# Mutating a nanobody against a TopBP1 BRCT domain

The target is a BRCT domain of DNA topoisomerase 2-binding protein 1-A (TopBP1) from Xenopus laevis. The site is a helical surface where charged side chains border a hydrophobic patch. All structures here come from a model, and the effects on binding are predicted from them rather than measured.

Target: APDDLLDGCRIYLCGFGGRKLDKLRKLINNGGGVRFNQLTGDVTHIIVGETDEELKQFLNKTQHRPYVLTVKWLLDSFAKGHLQPEEIYFH

Starting nanobody: EVQLVESGGGVVQPGGSLRLSCAASGFTFDYAIMSWVRQAPGKGPEWVSWILWGSGTKIYADSVKGRFTISRDNSKNTLYLQMNSLRPEDTALYYCATDEQQLTDKISSSQGTLVTVSS

Structure prediction before any mutation:
Amino acid sequence: APDDLLDGCRIYLCGFGGRKLDKLRKLINNGGGVRFNQLTGDVTHIIVGETDEELKQFLNKTQHRPYVLTVKWLLDSFAKGHLQPEEIYFH
Amino acid sequence: EVQLVESGGGVVQPGGSLRLSCAASGFTFDYAIMSWVRQAPGKGPEWVSWILWGSGTKIYADSVKGRFTISRDNSKNTLYLQMNSLRPEDTALYYCATDEQQLTDKISSSQGTLVTVSS
């Protein structure tokens, strides 16, 4: 069901602002995903609008990389009603 | 060319209802994100609701959740907004918009229809 679509997903949104960020936060909540405000080792998915220095430094330092994806992964997963393969959405 | 034409605005008393329609052409409606946006006098634009393609996931701003319902009819290329329990603060120009699948800055929008809620 859509309200558990993102079960197990711990999502960091990078490089979104204003109305787009608000829309995406509400979308993730609608799917039962957990939103992270900080990049930590517990993040499973990073959805990128624009890269920033914090993201670049995190990715340079970590050996356990989360998926780093475009917003299309989220949108297509909701549109189809099940998680899409992450590999075809790499940022 | 993308065309969005809305209708259904008007004057209504608090507690009343209105249904807005937005007829779309010039793009593949079935695969588009469709949204309603409003702009109250002297204020900036505020997104109201949006609806995804496919499964039709519906997302609402907190200010309208439980009172407004977005829907789409792909066979008619038409987007709807059912507005119930209207309040004076819902007074605004309402327009529909499309973001063609990606929540990008490439947004086409309609001219708008005025909704006035006053006692």

Numbering runs sequentially along each chain, without an antibody scheme. At the start, the nanobody's Trp47 lies across the target's charged Arg19, Asp22, Lys23 and Lys26, while positions 50 to 59 meet the target's hydrophobic Leu27, Leu75, Phe78 and Ala79.

Every mutation is in the nanobody. Each candidate is built from, and compared with, the best design so far, called the template.

## Valine in place of Trp50 and Ile59

Trp50 rests against the target's Lys23 and Leu27, and Ile59 against its Lys26, Leu27 and Asn30. Two valines: good idea or bad idea?

Result: Bad idea; predicted binding drops sharply, and the template stays. The model finds no reliable way to dock this candidate. Shrinking both side chains probably removes too much packing, though the blame cannot be divided.

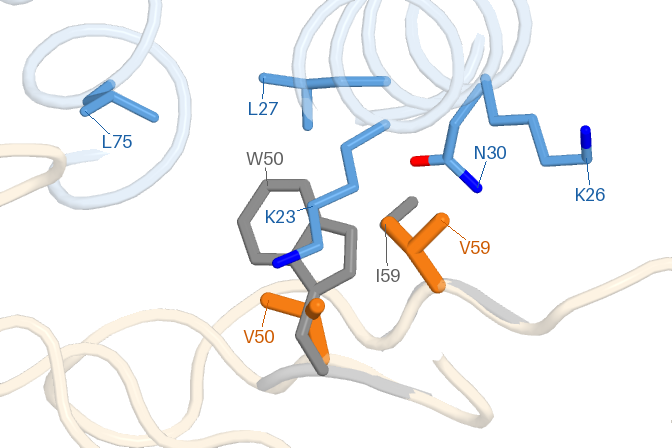
Valine in place of Trp50 and Ile59, overlaid on the template's pose, with old side chains gray, new ones orange, and target Lys23, Lys26, Leu27 and Asn30 blue. The close-ups each come from a single predicted structure, whose polar contacts are dashed; the text follows the consensus of the predictions, so the two can differ.

## Phenylalanine in place of Trp53 and Ile59

Trp53 covers the target's Leu75 and Ala79, while Ile59 meets its Lys26, Leu27 and Asn30. Would two phenylalanines make the binder better?

Result: Probably not; it looks far worse in the model and is dropped. Phe59 keeps the same partners, but Phe53 loses Leu75. Elsewhere, hydrogen bonds to the target's Arg19 and Asp22 vanish, and nanobody Thr57 leaves target Phe78, suggesting a wider disturbance of the fit.

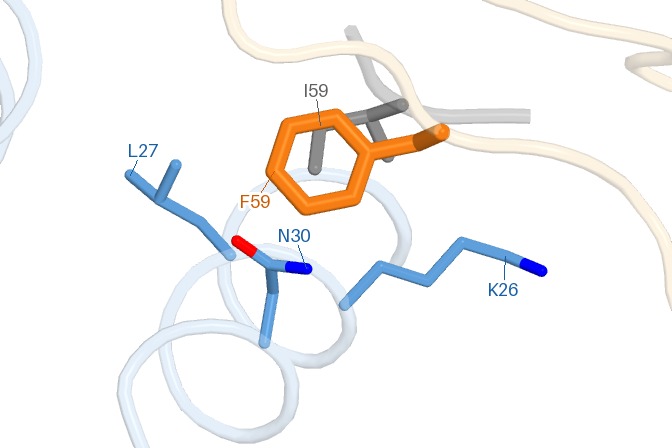
Phenylalanine in place of Ile59, beside target Lys26, Leu27 and Asn30.

## Leucine in place of Ile33, glutamine in place of Lys58

Ile33 only grazes the target's Leu75, as Lys58 does its Asn30. How does this pair of mutations fare against the template?

Result: It fares worse in the prediction and is set aside. Both new residues remain marginal contacts, and the backbone of nanobody Pro45 loses its hydrogen bond to target Arg19. The local contacts do not explain the decline.

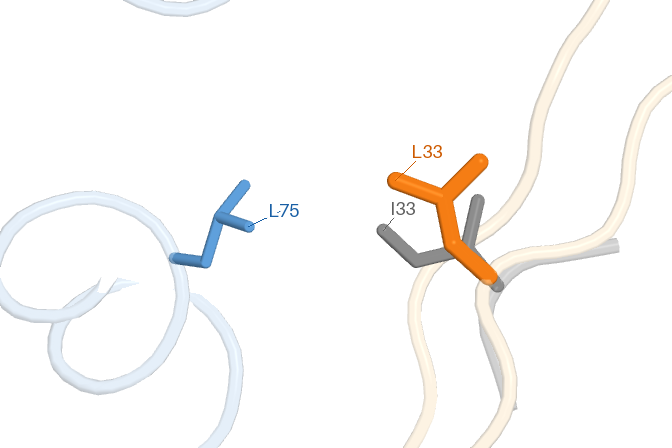
Leucine in place of Ile33, near target Leu75.

## Tryptophan in place of Thr57, isoleucine in place of Gln102

Thr57 leans on the target's Phe78, and Gln102 brushes its Val71, Lys72 and Leu75. If you were ordering this candidate, should you expect better or worse binding?

Result: Much worse, by the prediction, so the template stands. No convincing complex forms. Tryptophan may be too bulky for threonine's space, but the isoleucine could also contribute.

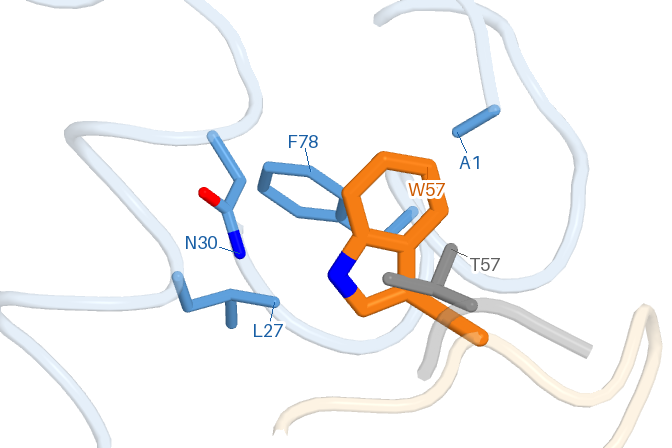
Tryptophan in place of Thr57, with target Leu27, Asn30 and Phe78.

## Proline in place of Trp53

Trp53 spreads its ring over the target's Leu75 and Ala79. Does proline weaken or strengthen predicted binding?

Result: It greatly weakens predicted binding, so Trp53 stays. Proline scarcely reaches Ala79, and nanobody Trp47 loses its hydrogen bond to target Asp22, although nanobody Gln102 now packs against Leu75. The likely cost is lost hydrophobic cover, perhaps compounded by proline's constraint on the loop.

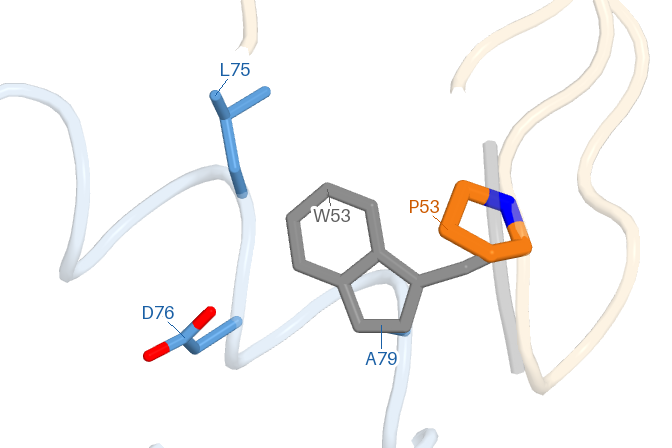
Proline in place of Trp53, near target Leu75, Asp76 and Ala79.

## Isoleucine in place of Leu52

Leu52 sits against the target's Phe78. Briefly: what does isoleucine do here?

Result: It impairs predicted binding and is not kept. Ile52 trades Phe78 for the target's Leu27 and Ala79. Moving the side chain's branch seems to sacrifice a useful contact with the aromatic ring.

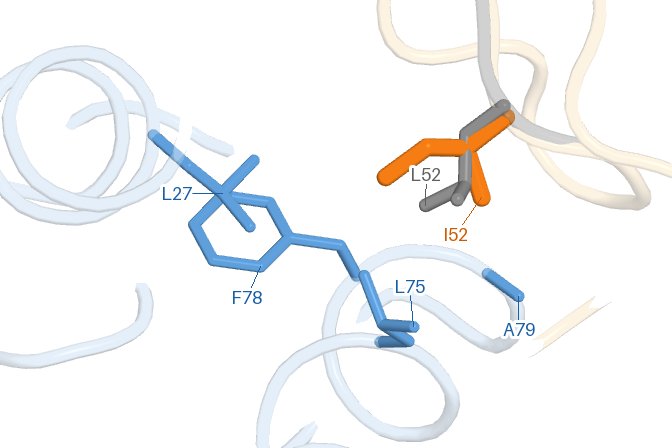
Isoleucine in place of Leu52, among target Leu27, Leu75, Phe78 and Ala79.

## Glutamate in place of Gln101, phenylalanine in place of Gln102

Both glutamines skim the target's Lys72 and Leu75, and Gln102 also skims its Val71. Is this swap a good idea or a bad one?

Result: Good idea; predicted affinity rises, and this candidate becomes the template. Glu101 forms salt bridges with the target's Arg19 and Lys23, plus a backbone hydrogen bond to its Lys20. Phe102 nestles against target Lys20, Lys23, Leu24 and Val71.

Nanobody Asp62 and Asp99 gain salt bridges to target Lys26 and Lys23 respectively, while Pro45 and Ile59 give up some contacts. An acid plausibly suits this basic helix, and a ring suits the carbon-rich surface alongside, but neither mutation can take sole credit.

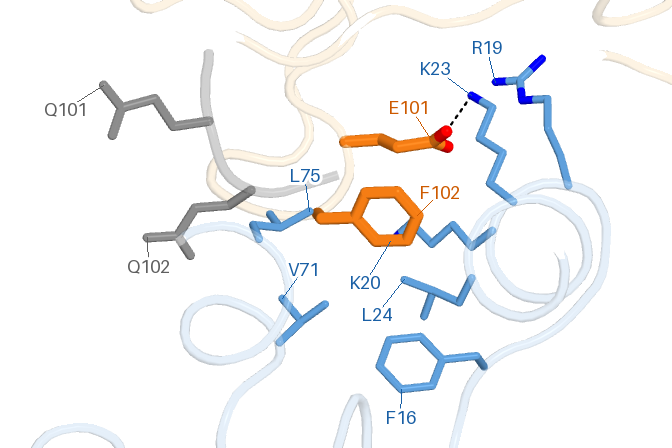
Glutamate in place of Gln101 and phenylalanine in place of Gln102, with target Arg19, Lys20, Lys23, Leu24 and Val71.

## Asparagine in place of Gly54, aspartate in place of Glu101

Gly54 hardly meets the target's Ala79, while Glu101 engages its Arg19, Lys20 and Lys23. Would these mutations improve the binder?

Result: Probably not; the modelled candidate looks worse, and neither is kept. Asn54 hydrogen-bonds to Ala79's backbone, but nanobody Ser55 loses its bonds to the backbone of target Phe78 and Ala79. Asp101 makes no salt bridges and merely grazes target Val71 and Leu75. The shorter acid may lack reach, though either mutation could be responsible.

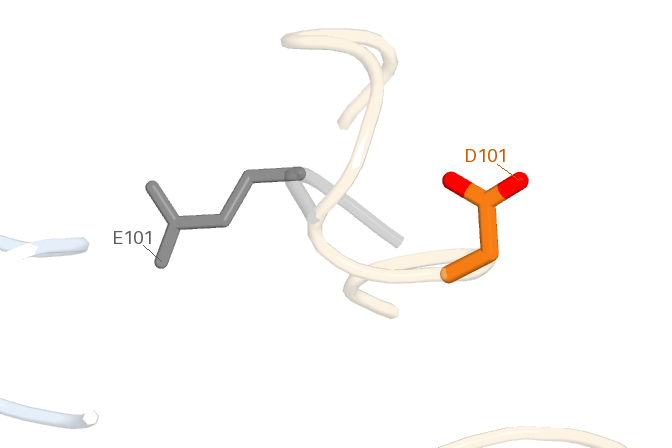
Aspartate in place of Glu101, with the template overlaid on the candidate's pose.

## Leucine in place of Ile33

Ile33 still lies at the fringe of the target's Leu75. How does leucine fare on its own?

Result: It is predicted to fare worse, so Ile33 remains. Leu33 makes the same faint contact, while nanobody Leu52 loses a contact with target Ala79. Isoleucine's shape may help position its neighbours.

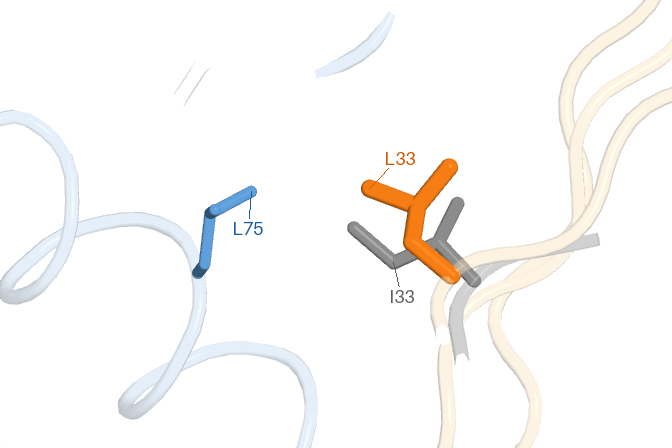
Leucine in place of Ile33, beside target Leu75.

## Tyrosine in place of Trp50

In this template, Trp50 touches the target's Lys23, Leu27 and Leu75. Before ordering the tyrosine version, would you expect it to bind better or worse?

Result: Better; computed binding improves, and Tyr50 joins Glu101 and Phe102 in the template. It still packs against Lys23 and adds a hydrogen bond to that residue's backbone. Nanobody Ile59 regains target Leu27 and Asn30, and Phe102 exchanges target Val71 for Leu75. A smaller ring with a hydroxyl seems to offer a polar anchor while preserving enough packing.

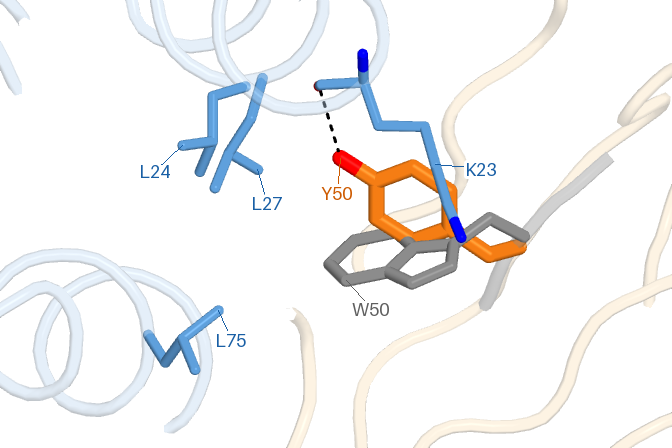
Tyrosine in place of Trp50, with target Lys23, Leu24, Leu27 and Leu75.

## Isoleucine in place of Leu52, alongside Tyr50

Leu52 again rests on the target's Phe78. Does isoleucine weaken or strengthen modelled binding in this setting?

Result: Neither; predicted binding is about steady, and the template keeps leucine. This time Ile52 reaches target Leu27 and Ala79 without surrendering Phe78, which may explain why the earlier penalty disappears.

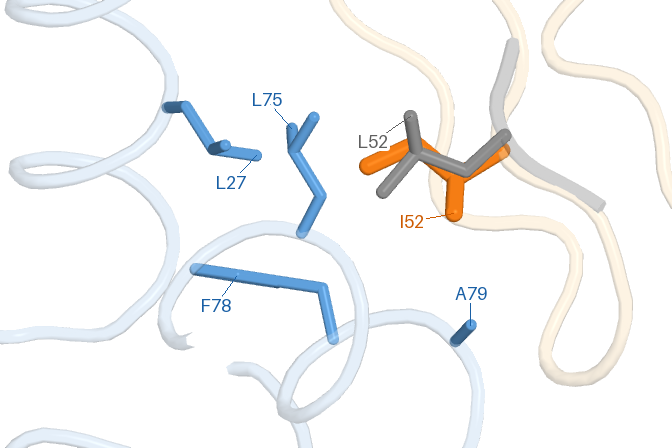
Isoleucine in place of Leu52, near target Leu27, Leu75, Phe78 and Ala79.

## Leucine in place of Thr104

Thr104 has no consistent contact with the target. In short, what is leucine's effect?

Result: It impairs computed binding, so Thr104 stays. Leu104 finds no lasting partner either, and the contacts leave this result unexplained.

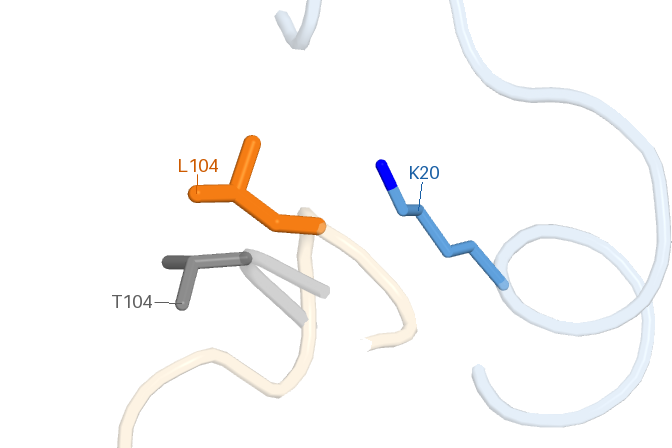
Leucine in place of Thr104, with target Lys20.

## Lysine in place of Leu52, histidine in place of Phe102

Leu52 contacts the target's Phe78, and Phe102 now lies against its Lys23 and Leu75. Lysine and histidine: good idea or bad?

Result: Bad idea; expected binding falls steeply, and the template is unchanged. The model cannot place this candidate with confidence. Both mutations put polar groups into hydrophobic contacts, and lysine adds positive charge near a basic surface, so either could be at fault.

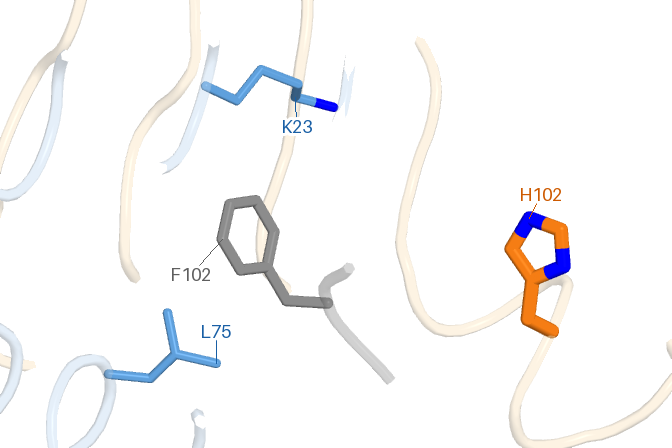
Histidine in place of Phe102, overlaid on the template's pose beside target Lys23 and Leu75.

## Methionine in place of Phe102

Phe102's partners are the target's Lys23 and Leu75. Would methionine make a better binder?

Result: Probably not; predicted binding looks about unchanged, and Phe102 stays. Met102 keeps both partners and adds target Leu24. This suggests that the position needs a sizeable hydrophobic side chain, with or without a ring.

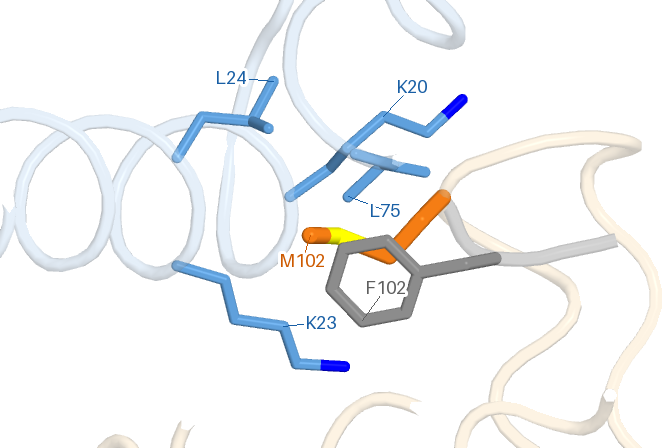
Methionine in place of Phe102, among target Lys20, Lys23, Leu24 and Leu75.

## Phenylalanine in place of Ile59

Ile59 fits against the target's Lys26, Leu27 and Asn30. How does phenylalanine alone compare?

Result: It fares far worse in the model and is discarded. No dependable binding arrangement emerges. The ring is probably a poor shape for this spot, and may also have hurt the earlier candidate with two phenylalanines.

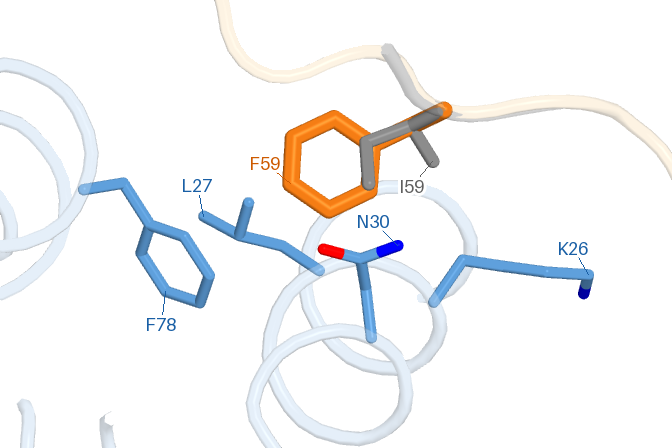
Phenylalanine in place of Ile59, overlaid on the template's pose near target Lys26, Leu27, Asn30 and Phe78.

## Leucine in place of Ile33, tryptophan in place of Asp105

Ile33 now packs against the target's Leu75, and Asp105 forms a salt bridge with its Lys20. Would you order this candidate expecting better or worse binding?

Result: Worse; predicted binding drops a long way, and the template holds. The docking is too uncertain to read contacts from. Removing the salt bridge is a plausible cause, but leucine at position 33 has already proved unfavorable alone.

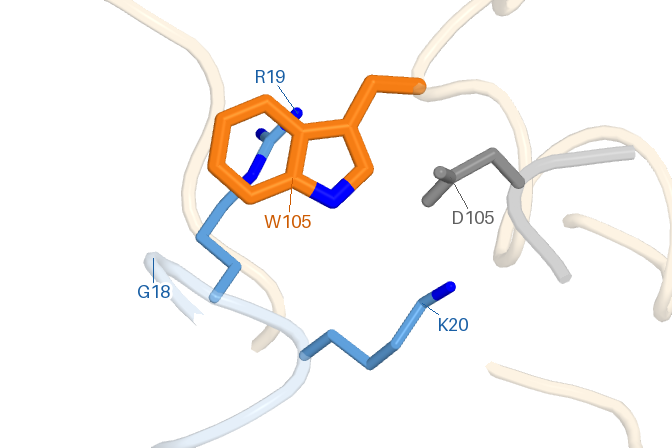
Tryptophan in place of Asp105, overlaid on the template's pose near target Gly18, Arg19 and Lys20.

## The final design

The best design has tyrosine in place of Trp50, glutamate in place of Gln101 and phenylalanine in place of Gln102. It is predicted to bind far better than the starting nanobody, with a confidently modelled interface.

Final nanobody: EVQLVESGGGVVQPGGSLRLSCAASGFTFDYAIMSWVRQAPGKGPEWVSYILWGSGTKIYADSVKGRFTISRDNSKNTLYLQMNSLRPEDTALYYCATDEEFLTDKISSSQGTLVTVSS

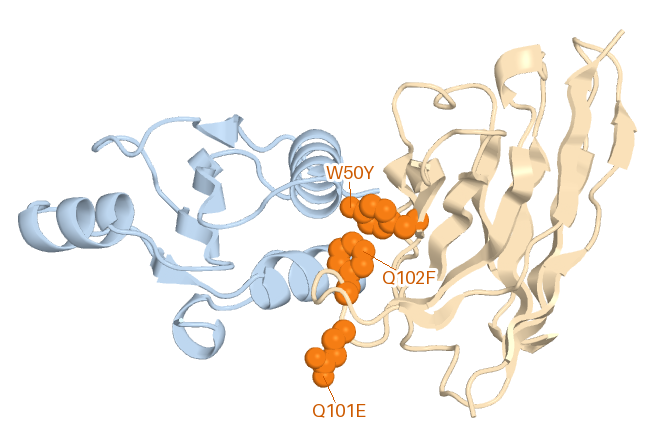
The final complex, with the target pale blue, the nanobody pale orange and the mutated side chains as orange spheres.

## What this target wants from a binder

Along the target's charged helix, the predictions favor aromatic side chains that also hydrogen-bond: nanobody Trp47 to target Asp22, and Tyr50 to the backbone of target Lys23. Acids complement them, with nanobody Asp62 and Asp105 pairing with target Lys26 and Lys20. Glu101 arrives as part of a favorable pair, but its salt bridges are not among the final contacts, so its own role is uncertain.

Over the hydrophobic patch, the predictions favor broad cover and matching shapes. Nanobody Trp53 covers target Leu75 and Ala79, Leu52 and Thr57 hold target Phe78, and Ser55 hydrogen-bonds to the backbone there. Isoleucine suits nanobody positions 33 and 59, while position 102 takes phenylalanine or methionine.

The models argue against proline at nanobody position 53, phenylalanine at 59, and leucine at 33 or 104. Less certainly, because the mutations come in pairs, they also discourage shrinking positions 50 and 59, making 52 and 102 polar, or putting tryptophan at 57 or 105.